# Mutating an antibody Fv against the HigA antidote protein

The target is a HigA family addiction module antidote protein from Alphaproteobacteria.

Target sequence: MAREPTHPGELMREILEEHVDVSISEAARRMNVSRPALYAVLNGTGAVTPEMALRFARLVKGEPDLYVQMQARRDLWLAEQRLKHQLDKIEPAV

Starting Fv, numbered sequentially along each chain: VH: EVQLVQSGAEVKKPGASVKVSCKASGYTKKGYYAYWVRQAPGQGLEWIGEINTKTGKKNFNEKFKSRATLTVDTSTSTAYLELSSLRSEDTAVYYCARGLTMHYWGQGTLVTVSS VL: DIQMTQSPSSLSASVGDRVTITCKASQNVYLYLAWFQQKPGKAPKGLIYSASILNSGVPSRFSGSGSGTDFTLTISSLQPEDFATYYCQQNYYSPLTFGQGTKVEIK

All structures and binding effects here are computed predictions, and none has been checked by experiment.

## The target's N-terminus and E17

The first mutant, light S94->N in CDR-L3, is a better predicted binder and becomes the template. Serine makes only a main-chain hydrogen bond to target M1. Asparagine keeps it while lying against target R3 and hydrogen bonding to it, which probably explains the gain. Elsewhere, heavy Y33 picks up a hydrogen bond to target E10, and light N91 loses its backbone bond to R3.

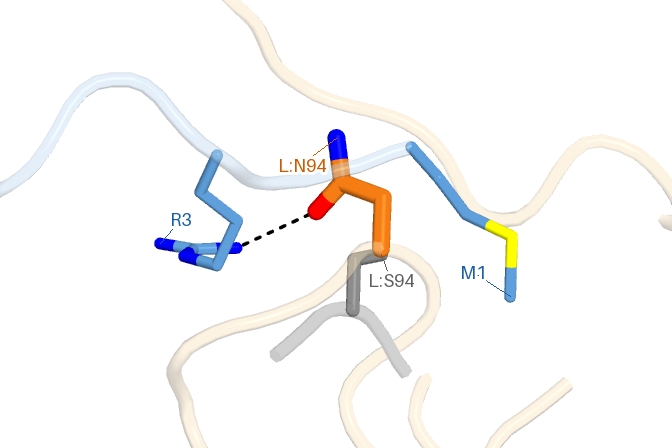
Light S94->N beside target M1 and R3, with the old side chain gray, the new one orange and target residues blue. The close-ups each come from a single predicted structure, whose polar contacts are dashed; the text counts only contacts that most of the models share.

With heavy K29->H + N59->W + T101->Y, predicted binding is essentially unchanged, so the template stays. Heavy H29 adds a hydrogen bond to the existing contact with target E17, and W59 rests on target R3, which asparagine only grazes. Heavy Y101, like threonine, hardly reaches the target. The added contacts bring no evident net benefit.

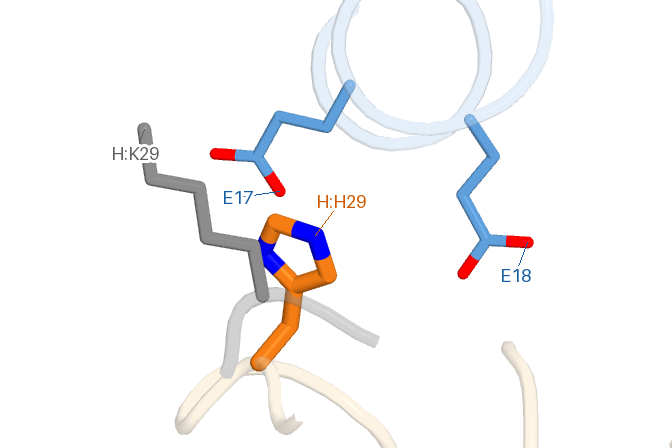
Heavy K29->H near target E17 and E18.

Light Y32->W + N94->Y + L96->W makes predicted binding much weaker. In the template, light Y32 lies against target R73, while N94 and L96 meet target R3. The mutant cannot be placed reliably on the target, so its contacts are unknown. Three larger rings may crowd the site, but I cannot single one out.

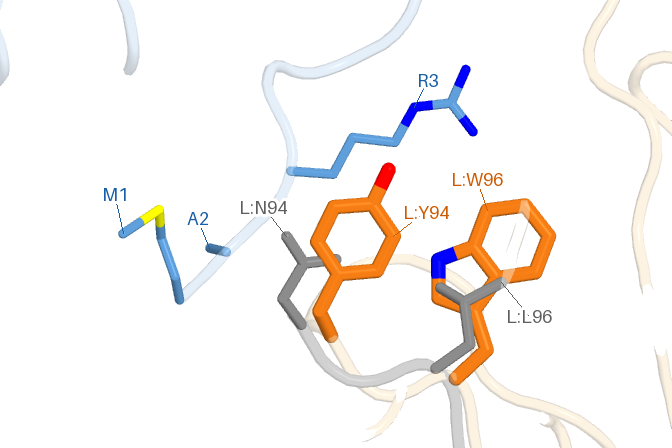
Light N94->Y + L96->W with target M1, A2 and R3.

## The helical surfaces around target L11 and M70

Light L31->Y in CDR-L1 leaves predicted binding about the same and is not kept. Leucine contacts target Q69, whereas tyrosine spreads across L66, Q69 and M70 and hydrogen bonds to the backbone of the latter two. The cost of taking its hydroxyl out of water may offset the broader contact.

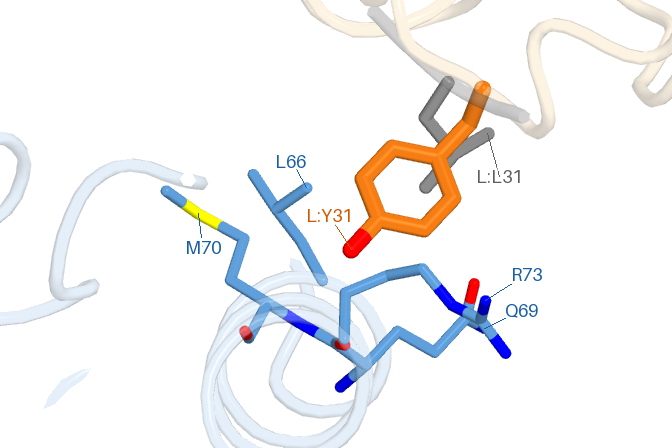
Light L31->Y among target L66, Q69, M70 and R73.

Heavy L100->H in CDR-H3 is a poorer predicted binder. Leucine sits against target T6, E10 and L11. Histidine retains the backbone hydrogen bond to target E14 but packs only against T6, and the bond from heavy Y33 to E10 disappears. A flat, polar ring seems to fit this partly hydrophobic patch less well than a branched aliphatic chain.

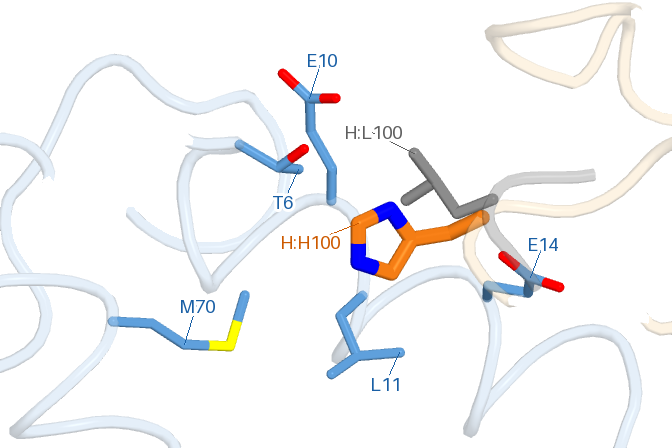
Heavy L100->H with target T6, E10, L11 and E14.

Predicted binding is sharply reduced by heavy Y33->R + heavy L100->R + light N94->W. Heavy R33 trades tyrosine's hydrogen bond and packing at target E10 for a salt bridge, but brings positive charge close to target R3. Heavy R100 keeps target L11 and E14 while losing T6 and E10, and light W94 lacks asparagine's hydrogen bond to R3. Repulsion and lost contacts could both contribute.

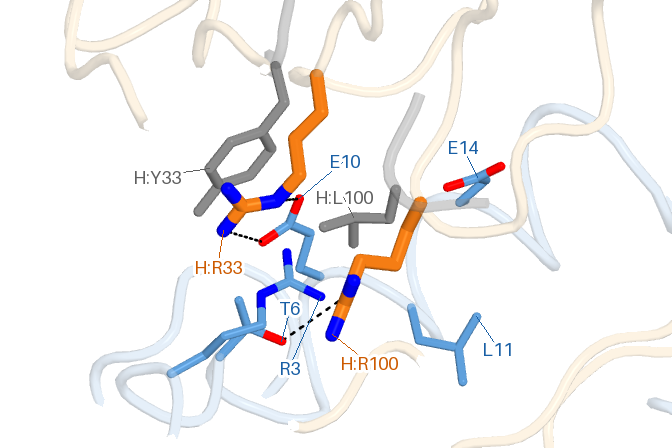
Heavy Y33->R + L100->R with target R3, T6, E10, L11 and E14.

## CDR-L3 and the CDR-H1 edge

Light Y92->L weakens predicted binding. Tyrosine lies against target A2 and makes a main-chain hydrogen bond to R3. Leucine loses both and merely brushes R3 and R73, suggesting that the ring helps hold the two backbones together.

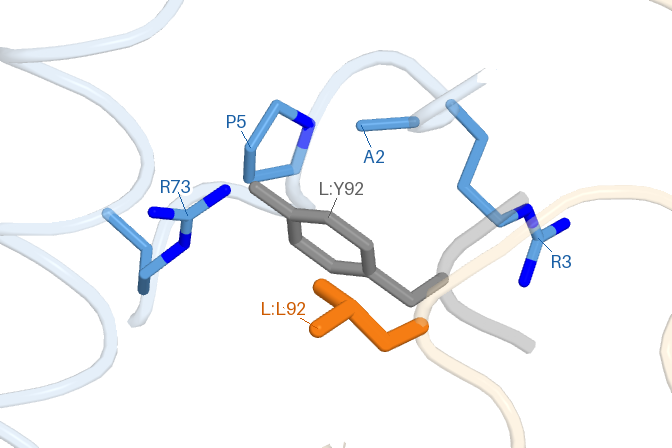
Light Y92->L near target A2, R3, P5 and R73.

Light N94->M is also a poorer predicted binder. Methionine preserves the main-chain bond to target M1 and the packing against R3, but drops the hydrogen bond to R3. Heavy Y33 also lets go of target E10, while light N91 regains its bond to R3. Simple contact with this arginine apparently cannot replace what the amide provides.

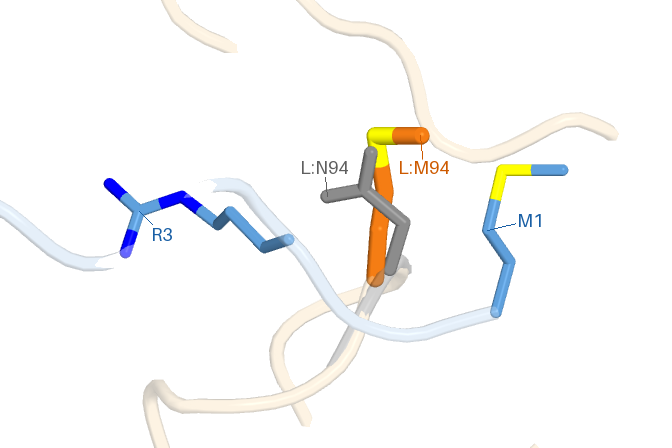
Light N94->M beside target M1 and R3.

After heavy K29->R, predicted binding is effectively unchanged, and lysine stays. Lysine leans on target E17, while arginine only skims E17 and E18. Neither forms a salt bridge, so this position probably contributes little despite the neighbouring acids.

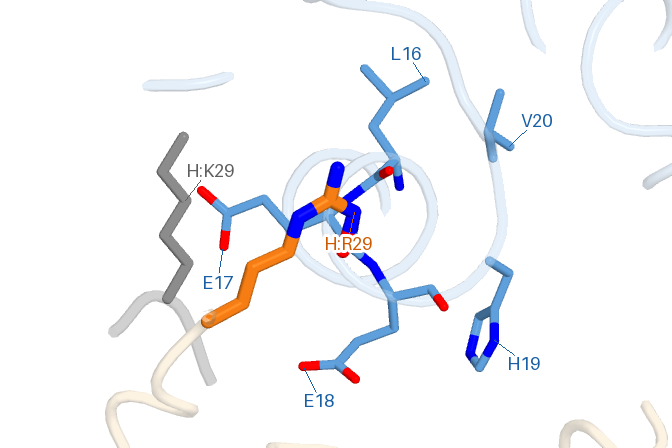
Heavy K29->R alongside target L16 through V20.

Heavy K29->G + light Y30->F + light Y93->E gives a far poorer predicted binder. Glycine all but loses target E17, light F30 gives up tyrosine's hydrogen bond and packing at target R73, and light E93 no longer covers target M1 and A2. Light Y92 also leaves A2 and R3 for a backbone hydrogen bond to R73. Despite some new contacts elsewhere, a loosened hold on the N-terminus is a plausible cause, though the mutations are not separated.

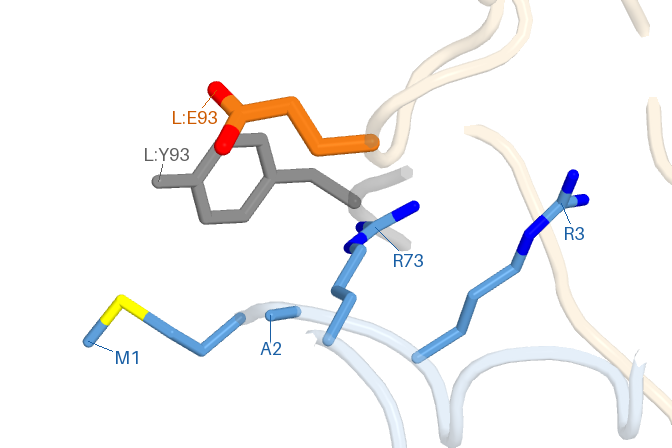
Light Y93->E with target M1, A2, R3 and R73.

For heavy Y33->N + light Y92->W + light N94->D, predicted binding is again much weaker. Heavy N33 loses target E10 and finds no stable partner. Light W92 engages target R73 instead of A2 and R3, and light D94 forms a salt bridge with R3 but loses the main-chain bond to M1. The new charge pair seems unable to make up for these losses.

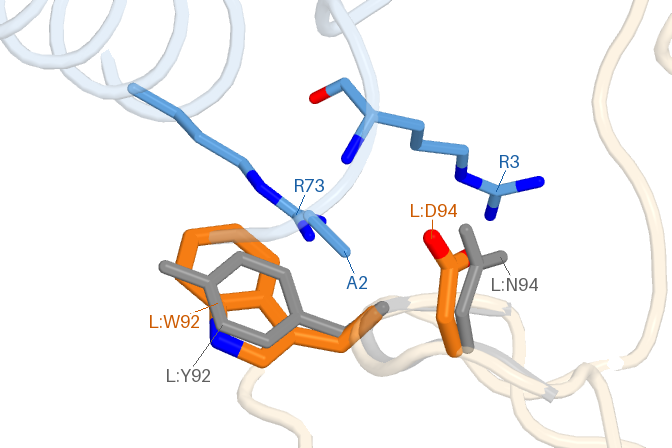
Light Y92->W + N94->D near target A2, R3 and R73, with the old binder superimposed on the new pose.

On its own, light Y92->W leaves predicted binding about level, so the template still carries only light S94->N. Here tryptophan preserves tyrosine's contact with target A2 and its main-chain bond to R3, and also reaches P5 and R73. The preceding loss therefore probably comes from the other mutations or from the combination.

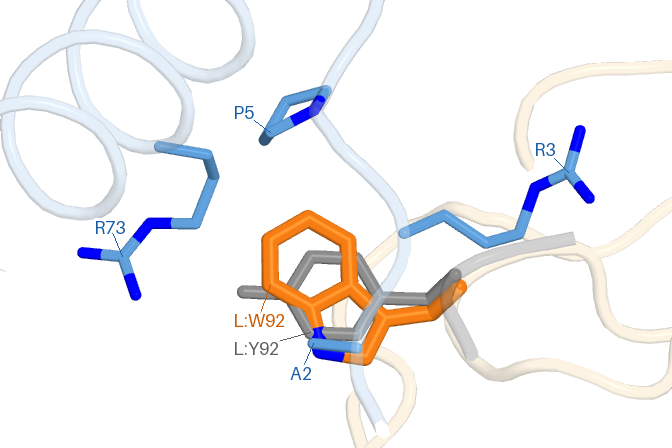
Light Y92->W among target A2, R3, P5 and R73.

## The helices facing CDR-H3, CDR-L1 and the light framework

With heavy G99->E + light Y30->F + light L31->F, predicted binding is stronger, and this mutant becomes the template. Where glycine scarcely meets target E14, heavy E99 lies against E14 and H19 and hydrogen bonds to H19, although it puts two acids close together. Light F30 stays against target R73 without tyrosine's hydrogen bond. Light F31 extends leucine's contact with target Q69 to L66, M70 and R73, whose nonpolar portions should suit a phenyl ring. The new H19 bond and the broader packing are both plausible sources of the gain, but neither is isolated.

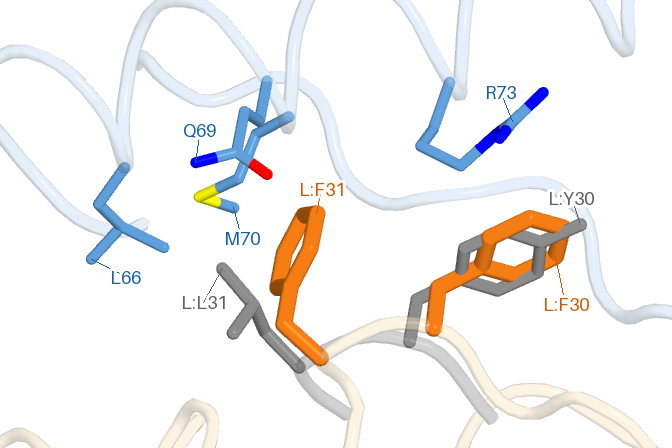
Light Y30->F + L31->F with target L66, Q69, M70 and R73.

On this template, light F31->Y greatly reduces predicted binding. The ring keeps target L66 and Q69 but loses M70 and R73. Light Y32 also leaves R73 and heavy Y32 loses its hydrogen bond to target R13, even as heavy T101 gains bonds to E14. The added hydroxyl may keep the ring from seating as phenylalanine does. Tyrosine matches leucine and reaches M70 in the earlier template, so its fit seems to depend on its surroundings.

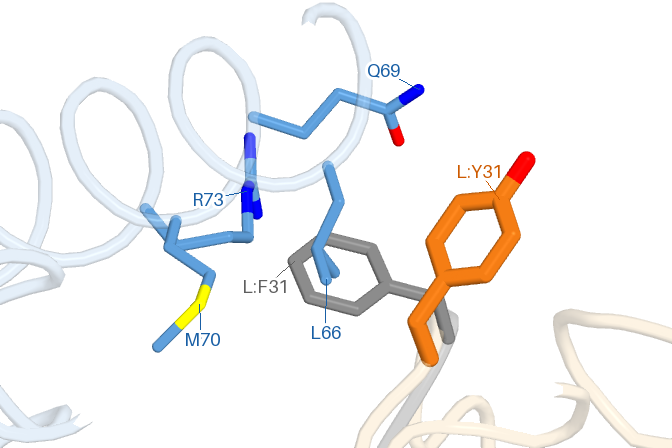
Light F31->Y with target L66, Q69, M70 and R73.

Light Y49->W + N91->W + Y93->T is a much poorer predicted binder. Light W49, in the framework, contacts target L11 just as tyrosine does. Light W91 exchanges a glancing contact with target R3 for packing against M70, and light T93 loses target M1. The Fv shifts on the target, with heavy Y32 leaving R13 and heavy T101 engaging E14. Added bulk, the lost ring at light 93, or both may be responsible.

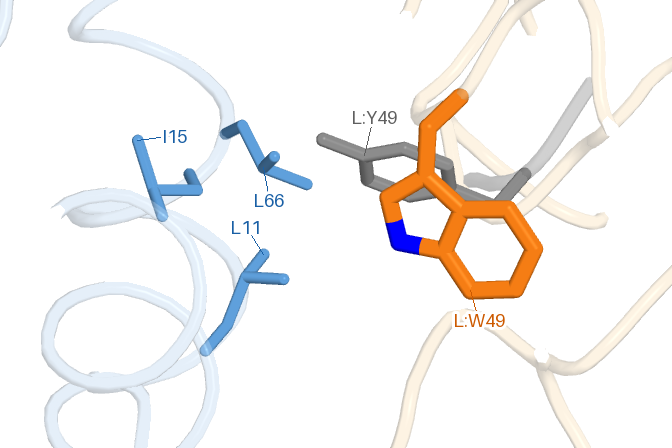
Light Y49->W near target L11, I15 and L66.

## The interface as a whole

The best design carries heavy G99->E + light Y30->F + light L31->F + light S94->N. It is a far better predicted binder than the starting Fv, and its interface is modelled with confidence.

Final sequence: VH: EVQLVQSGAEVKKPGASVKVSCKASGYTKKGYYAYWVRQAPGQGLEWIGEINTKTGKKNFNEKFKSRATLTVDTSTSTAYLELSSLRSEDTAVYYCARELTMHYWGQGTLVTVSS VL: DIQMTQSPSSLSASVGDRVTITCKASQNVFFYLAWFQQKPGKAPKGLIYSASILNSGVPSRFSGSGSGTDFTLTISSLQPEDFATYYCQQNYYNPLTFGQGTKVEIK

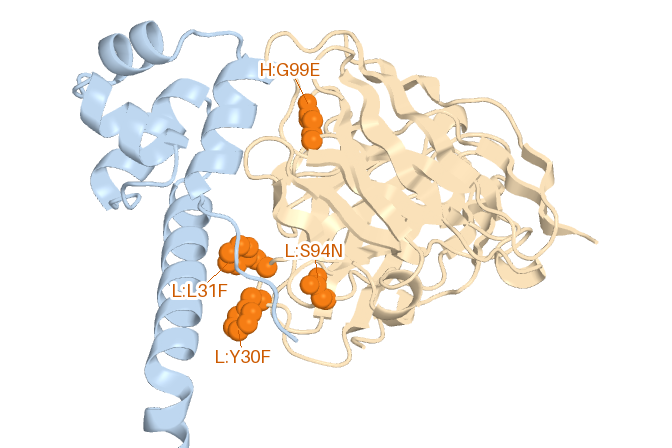
The final complex, with the target pale blue, the binder pale orange and side chains that differ from the start as orange spheres.

At the target's N-terminus, the predictions favor asparagine at light 94, which hydrogen bonds to both M1 and R3. They also favor an aromatic residue at light 92, either tyrosine or tryptophan, and probably tyrosine at light 93. Salt bridges from heavy E50 and K57 to target R3 and E4 appear in both the starting and final designs, though no mutant tests them.

Along the helices, the models prefer leucine at heavy 100 against target T6 and L11, with heavy Y33 bonded to E10. They favor phenylalanine at light 31 across target L66, Q69, M70 and R73, in company with light F30 on R73 and heavy E99 bonded to H19. Heavy 29 appears less demanding.

The predictions argue against histidine at heavy 100, leucine at light 92, methionine at light 94 and a hydroxyl on light F31. Less certainly, since the evidence comes from combined mutations, they disfavor positive charge near target R3 and several enlarged rings at once in the light chain. Extra contacts alone often leave predicted binding unchanged, so preserve the existing anchors when adding more.